# Fitting a nanobody to an acidic, partly hydrophobic site

The site considered here, on an acyl carrier protein from Methylobacterium, mixes hydrophobic side chains with carboxylates and other polar groups. A binder has to cover the hydrophobic surface without stripping water from polar groups that it cannot supply with a partner. All structures and binding outcomes below are computed predictions, not experimental measurements.

Target sequence: MTEGAFLDELGTILDQPGPLARGQSLGAIETFDSLGILNIMALYDTLGLEVDPQRIAGAATTDDLIALAGAKLQA

Starting nanobody sequence: QVQLQESGGGLVQPGGSLRLSCAASGGLTFSGVASWVRQAPGEGREWVSSIIWRSGATFYADSVKGRFTIARDNVKNTLYLLMDSLKSDDTAVYYCAKGRYIRSISGVQHWGQGTQVTVSS

Predicted structure:
């Protein structure tokens, strides 16, 4: 999965009108809540990763979420 | 030939129990969200339960919480629904689903064929 596709999927999970941008603040997104975080956890699961929901909740920006996926994302 | 195939449905009395199974084949894995969804006659599809495959985190609709248990077997590539204390309101076709989202049928990538559960006194 590319970083662009990951950002597109995050937009869908968080009920946003389009893909998220790199460096975008998550704190302003109302749907970045307990359900949204669990659906992001499921997205990492599709990449073969088990990411603790507390680490997802602690992300400040989309760059933090990309970093949690590490080498599973392609530029 | 990617497929989800449910089994284990049937006729049961109120208060009875059933175990549903859903086997994935043709290279399909349950990674992401695996779900059970039901449809009673003349009604829309109702989300019942989900599991996030690798973590094992489970979620239930309020109508089934405490009575139903979702489980997975990664070795057999099989999803289960253990249904206890069945009520007439649980009568429906039960579908296995693989998708992207908890508590939603939006983004379902694969549906099973369905298995009938009938709870009748």

Numbering is sequential along each chain and follows no antibody scheme. In the starting model, the binder's CDR2 lies against target Leu38, Met41, Ala42 and Asp45 on a helix and reaches Gly48 and Glu50 in the following loop. CDR1 also meets Asp45, while CDR3 contacts target Glu9, Ile13, Leu38 and Asn39.

Each variant makes one replacement in the binder and is compared with the current lead, the best design so far.

## Ile52→Leu

Ile52 in CDR2 rests against target Met41, Ala42 and Asp45. With leucine there, the predicted complex appears about as stable as the starting one, so isoleucine stays. Leu52 keeps Ala42 and Asp45 but loses Met41, and a backbone hydrogen bond to Asp45 passes from binder Gly32 to Ser55. These changes may roughly cancel.

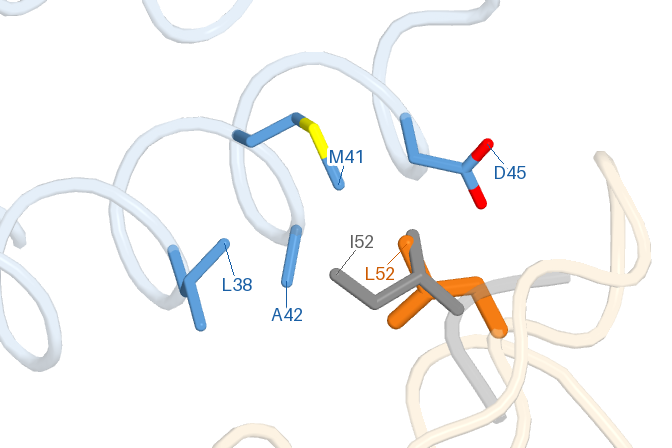
Ile52→Leu, with the old side chain in gray, the new one in orange, and target Leu38, Met41, Ala42 and Asp45 in blue. These views use one predicted model apiece and draw its polar contacts as dashes; the text counts only contacts that most of the models share.

## Phe59→Leu

Phe59 in CDR2 lies against target Leu38. The leucine variant brings a large gain in predicted affinity and becomes the current lead. Leu59 only grazes target Leu35, but binder Ile52 now reaches Leu38. Removing the bulky ring may let CDR2 settle more closely onto the helix.

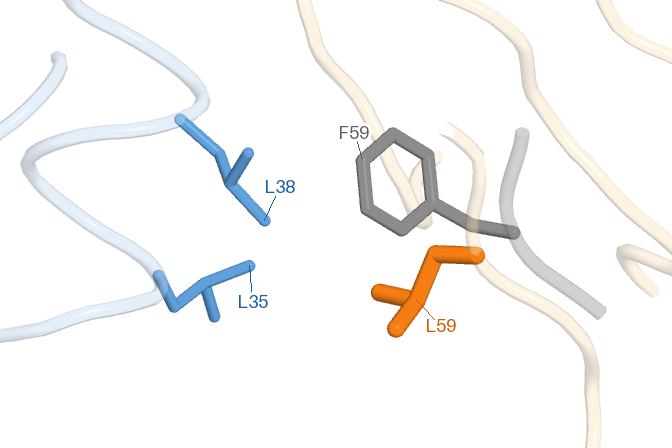
Phe59→Leu beside target Leu35 and Leu38.

## Arg54→Thr

In the current lead, Arg54 of CDR2 contacts target Asp45 and Gly48, forming a salt bridge and a backbone hydrogen bond with the aspartate. The threonine variant is predicted to bind far less avidly. No reliable binding arrangement emerges, so new contacts cannot be read, but a short, neutral side chain cannot supply the salt bridge, a plausible cause.

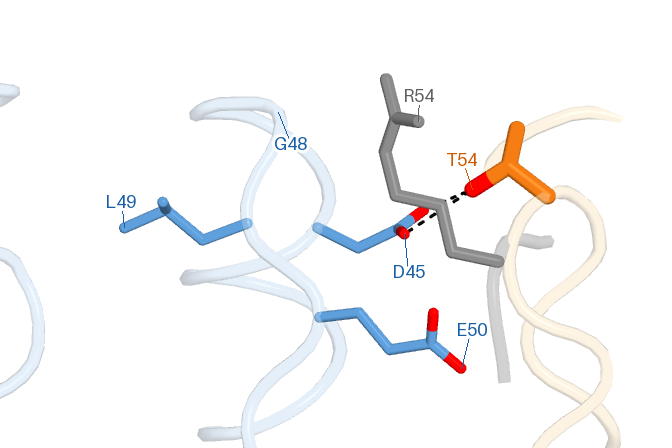
Arg54→Thr with target Asp45, Gly48, Leu49 and Glu50.

## Ile102→Tyr

Ile102 in CDR3 touches target Leu38 and makes a backbone hydrogen bond to Asn39. With tyrosine, the modelled grip loosens. The Asn39 bond survives, but the binder shifts: its Trp47 meets target Leu35, its Leu59 meets Ser34 and Leu35, and its Gly32 and Arg54 lose their backbone bonds to Asp45. The ring may be too large for the original fit.

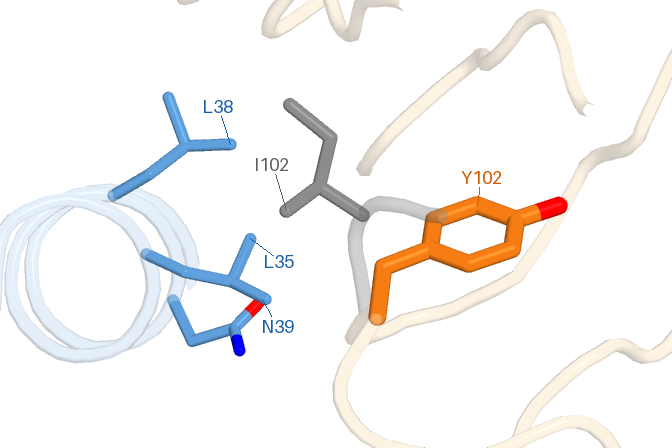
Ile102→Tyr near target Leu35, Leu38 and Asn39.

## Ile102→Gln

Flexible, polar glutamine replaces the same isoleucine beside target Leu38 and Asn39. The predicted complex appears less stable than with the current lead. Gln102 lies against target Ile13 and hydrogen-bonds to the backbone of Thr12 and Ile13. The binder shifts again, gaining contacts with target Ser34, Leu35 and Leu38 but losing Gly48 and the same backbone bonds to Asp45. The new hydrogen bonds apparently do not repay that displacement.

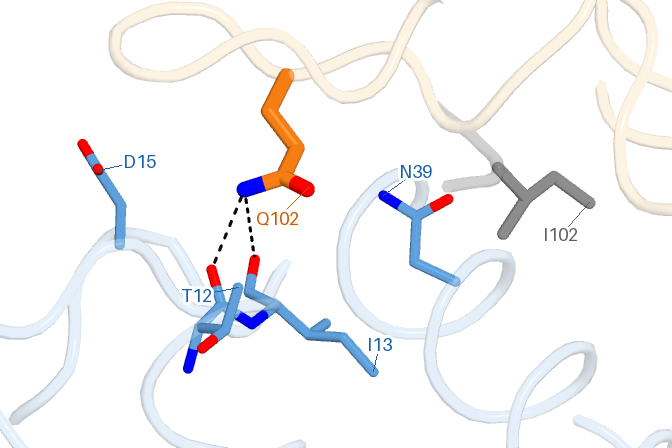
Ile102→Gln, with the old binder laid onto the new pose, near target Thr12, Ile13, Asp15 and Asn39.

## Ile102→Val

Valine shortens Ile102, the neighbour of target Leu38 and Asn39, by one carbon. Predicted affinity rises, and Val102 joins Leu59 in the current lead. The backbone bond to Asn39 remains, although this residue's contact with Leu38 goes. Taken with tyrosine and glutamine, this suggests that a compact side chain lets the bond form without straining the rest of the interface.

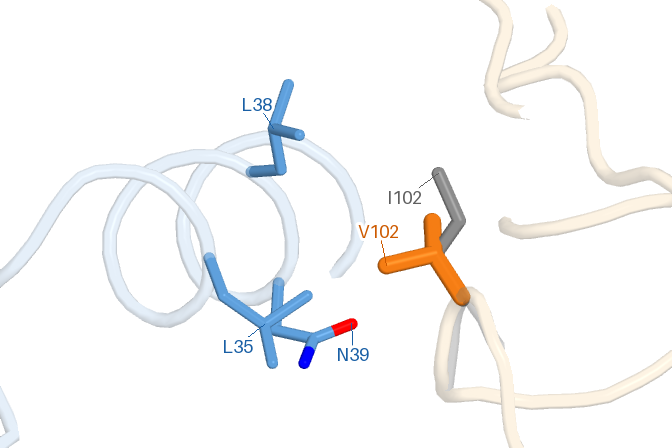
Ile102→Val beside target Leu35, Leu38 and Asn39.

## Gly32→Ile

Gly32 in CDR1 makes a backbone hydrogen bond to target Asp45. The isoleucine variant is expected to bind far less avidly than the current lead, and it cannot be placed on the target with confidence. Glycine allows close approach and unusual backbone angles, and a branched side chain could prevent either.

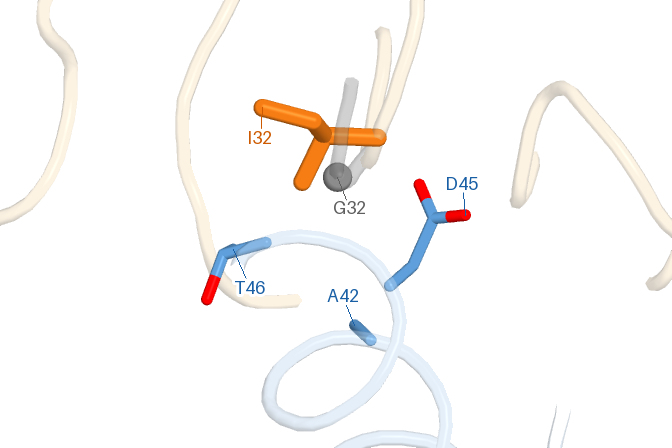
Gly32→Ile with target Ala42, Asp45 and Thr46.

## Val33→Ile

Val33 in CDR1 makes only glancing contact with target Ala42. With isoleucine, the predicted grip loosens sharply. There is no dependable model of the complex to explain why. The added carbon may crowd the interface or disturb the loop, since a light contact need not mean spare room.

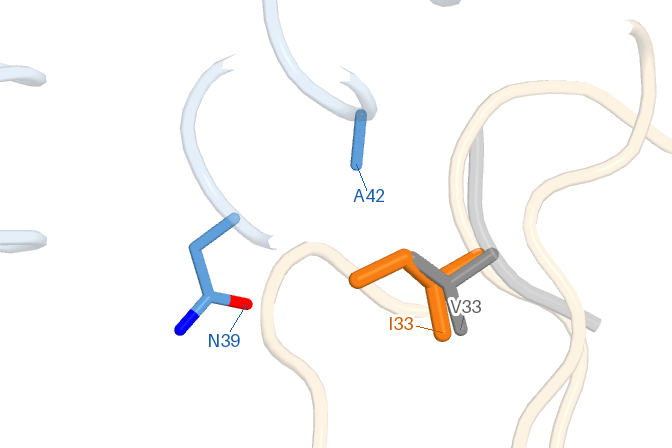
Val33→Ile near target Asn39 and Ala42.

## Ser31→Lys

Ser31 in CDR1 brushes target Asp45 and Thr46. Carrying lysine, the computed complex appears far less stable than with the current lead. Lys31 has the same faint contacts and forms no salt bridge, so the contacts do not explain the loss. A positive charge near an acidic residue is no guarantee of an ion pair.

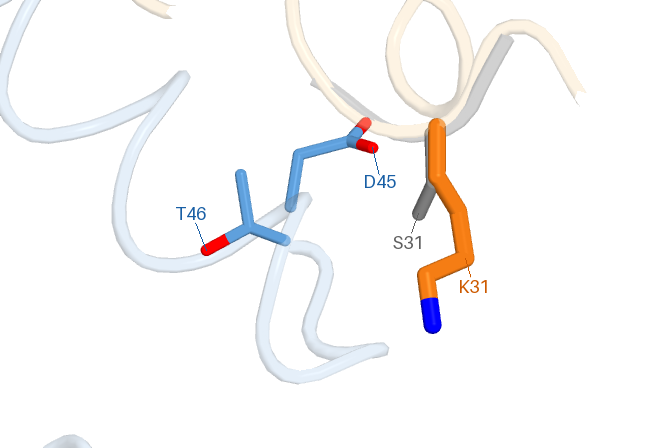
Ser31→Lys beside target Asp45 and Thr46.

## Tyr101→Phe

Tyr101 in CDR3 hydrogen-bonds to target Glu9 and nestles against Glu9, Ile13 and Asn39. Phenylalanine, which lacks only the hydroxyl, gives a loss of predicted affinity. The ring keeps Ile13 and Asn39 but no longer engages Glu9, which points to a useful bond between hydroxyl and carboxylate.

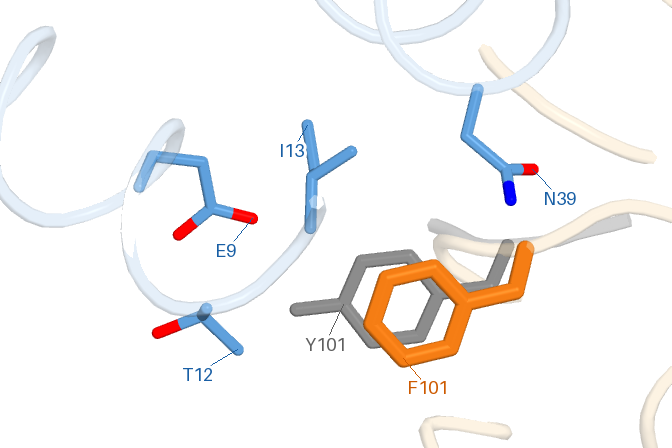
Tyr101→Phe with target Glu9, Thr12, Ile13 and Asn39.

## Tyr101→Asn

Asparagine puts a small amide in place of the tyrosine spanning target Glu9, Ile13 and Asn39. This variant is predicted to bind far less avidly than the current lead. Asn101 touches Asn39 and hydrogen-bonds to the Ile13 backbone, while binder Arg100 and Val102 pick up target Ile13 and Leu35, respectively. These additions seem a poor exchange for both the ring and the Glu9 bond.

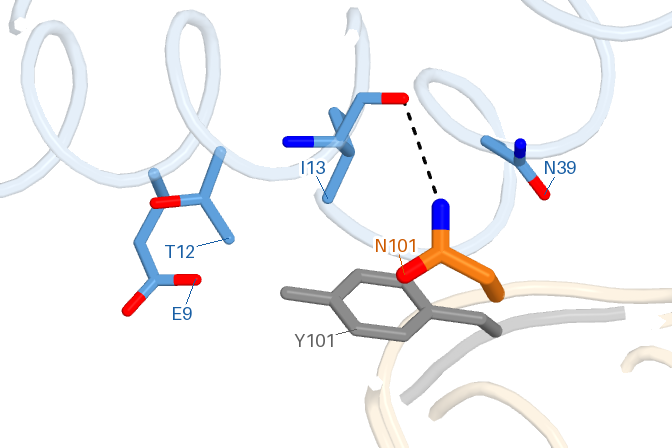
Tyr101→Asn with target Glu9, Thr12, Ile13 and Asn39.

## Ser31→Thr

Threonine adds a methyl group to Ser31, which sits at the fringe of target Asp45 and Thr46. The modelled grip loosens. Thr31 retains only a faint contact with Asp45. Branching next to the backbone may suit this loop poorly, though so small a change in contacts is thin evidence.

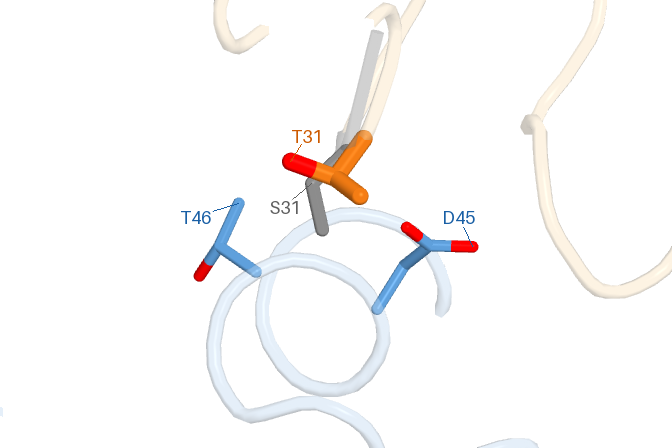
Ser31→Thr beside target Asp45 and Thr46.

## Arg54→Asn

Arg54 pairs with target Asp45 and extends over Gly48. With asparagine, the predicted complex appears far less stable than with the current lead. Asn54 still contacts Asp45, keeps the backbone bond and makes another hydrogen bond to it, but the salt bridge and the Gly48 contact are gone. As with threonine, polarity alone seems unable to replace arginine's charge and reach.

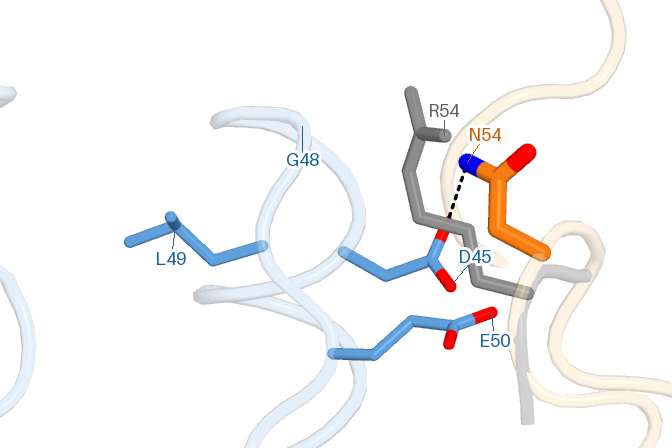
Arg54→Asn with target Asp45, Gly48, Leu49 and Glu50.

## Ser31→Asp

Aspartate places a negative charge where Ser31 skims target Asp45 and Thr46. The variant gains predicted affinity, and Asp31 is carried forward with Leu59 and Val102. Its own contacts remain slight, while binder Arg54 now also lies against target Glu50. Simple charge matching would argue against an acid here, so the benefit may be indirect, perhaps through the positioning of the binder's loops.

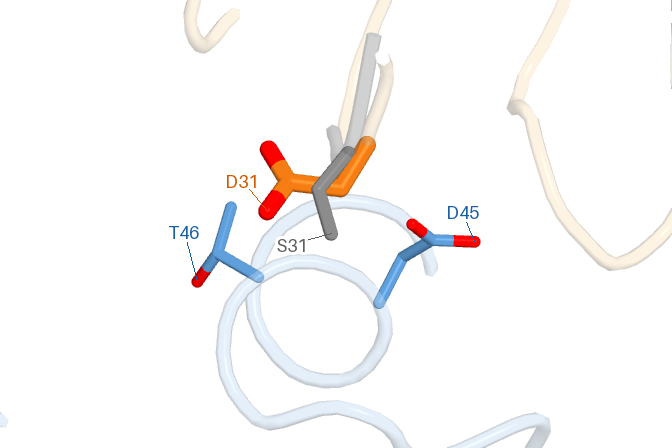
Ser31→Asp beside target Asp45 and Thr46.

## Tyr101→Gly

Glycine removes the whole side chain that contacts target Glu9, Ile13 and Asn39. The variant is expected to bind far less avidly than the current lead. Gly101 scarcely reaches Asn39, and although binder Arg100 gains target Thr12, binder Arg54 loses Glu50. As with asparagine, losing ring and hydroxyl together is the likely cost, and glycine may also make the loop more mobile.

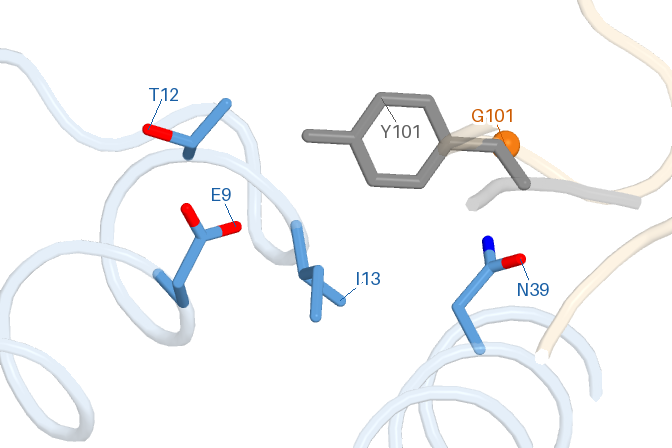
Tyr101→Gly with target Glu9, Thr12, Ile13 and Asn39.

## Tyr101→Phe alongside Asp31

Phenylalanine again removes the hydroxyl that bonds to target Glu9, this time in a binder carrying Asp31. The predicted grip loosens. Phe101 holds on to target Ile13 and Asn39 but not Glu9, and binder Arg54 loses target Glu50. A similar result in both backgrounds strengthens the case for the hydroxyl.

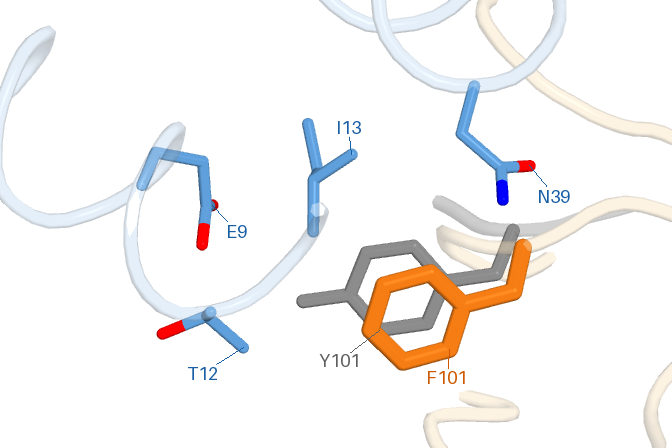
Tyr101→Phe near target Glu9, Thr12, Ile13 and Asn39.

## Asp31→Asn

Binder Asp31 lightly touches target Asp45 and Thr46, and asparagine offers nearly the same shape without the charge. The computed complex appears far less stable than with the current lead. The contacts are unchanged and give no explanation. Together with serine, threonine and lysine, the result suggests that negative charge itself matters here.

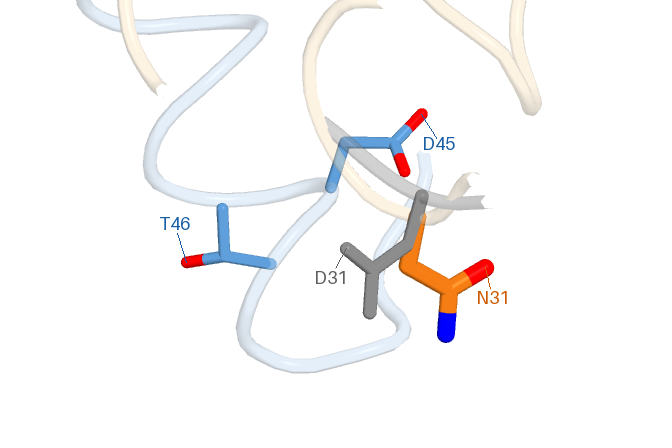
Asp31→Asn beside target Asp45 and Thr46.

## Ala57→Glu

Ala57 in CDR2 just reaches target Leu38. The glutamate variant is about level with the current lead in predicted affinity, so alanine stays. Glu57 grazes target Met41, binder Leu59 gains target Leu38, and binder Arg54 loses target Glu50. This position is probably peripheral enough for a carboxylate to stay in water.

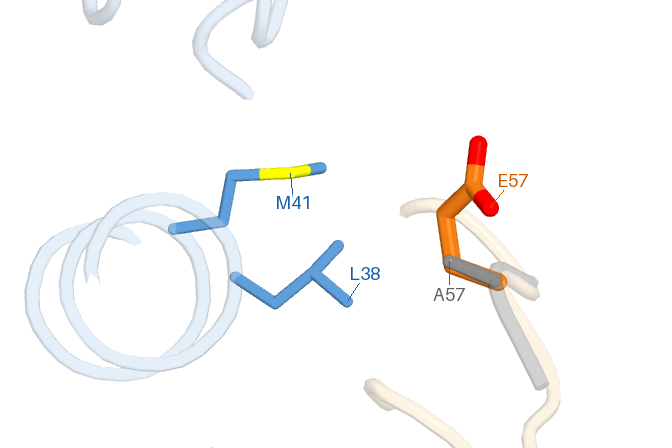
Ala57→Glu near target Leu38 and Met41.

## Trp53→Tyr

Trp53 in CDR2 has only marginal contact with target Asp45. The tyrosine variant is predicted to bind far less avidly than the current lead. Tyr53 makes the same marginal contact, and binder Arg54 loses target Glu50. That loss also occurs with Ala57→Glu, so it hardly explains the outcome. The larger tryptophan ring may instead support the loop that presents Ile52 and Arg54.

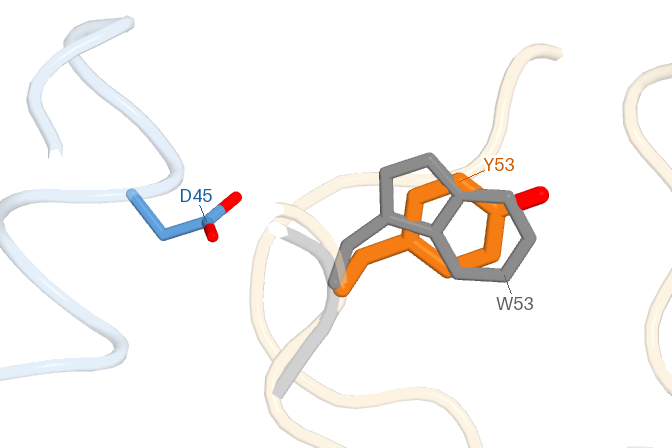
Trp53→Tyr beside target Asp45.

## The design with Ser31→Asp, Phe59→Leu and Ile102→Val

The best design of the series carries these three replacements. Its predicted binding is far better than that of the starting design, and its interface is modelled with confidence.

Final sequence: QVQLQESGGGLVQPGGSLRLSCAASGGLTFDGVASWVRQAPGEGREWVSSIIWRSGATLYADSVKGRFTIARDNVKNTLYLLMDSLKSDDTAVYYCAKGRYVRSISGVQHWGQGTQVTVSS

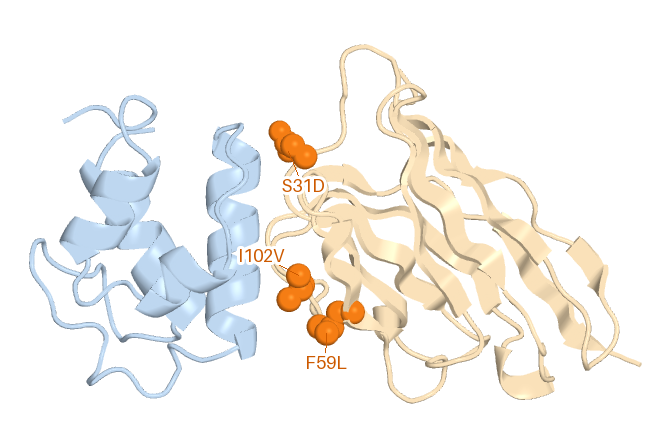
The whole final complex, with the target in pale blue, the binder in pale orange and the side chains that differ from the start as orange spheres.

## What this target wants from a binder

The predictions favor polar anchors on either side of a hydrophobic contact. On one side, binder Gly32 and Arg54 make backbone hydrogen bonds to target Asp45, and the long, positive arginine adds a salt bridge and joins binder Ser55 against the target loop. On the other, binder Tyr101 offers a ring to target Ile13 and Asn39 and a hydroxyl to Glu9, while binder Val102 makes a backbone bond to Asn39. Between them, the binder's aliphatic Ile52 covers target Leu38, Met41 and Ala42; leucine does about as well there in the starting design.

Around these contacts, the predictions favor leucine over phenylalanine at binder position 59, compact valine at 102 and aspartate at 31, while 57 accepts alanine or glutamate. They disfavor added bulk at 32, 33 or 102, short neutral residues at 54, loss of the hydroxyl or ring at 101, and lysine, threonine or asparagine at 31. They also favor keeping Trp53, which, like positions 31 and 33, appears to matter far more than its light contact with the target would suggest.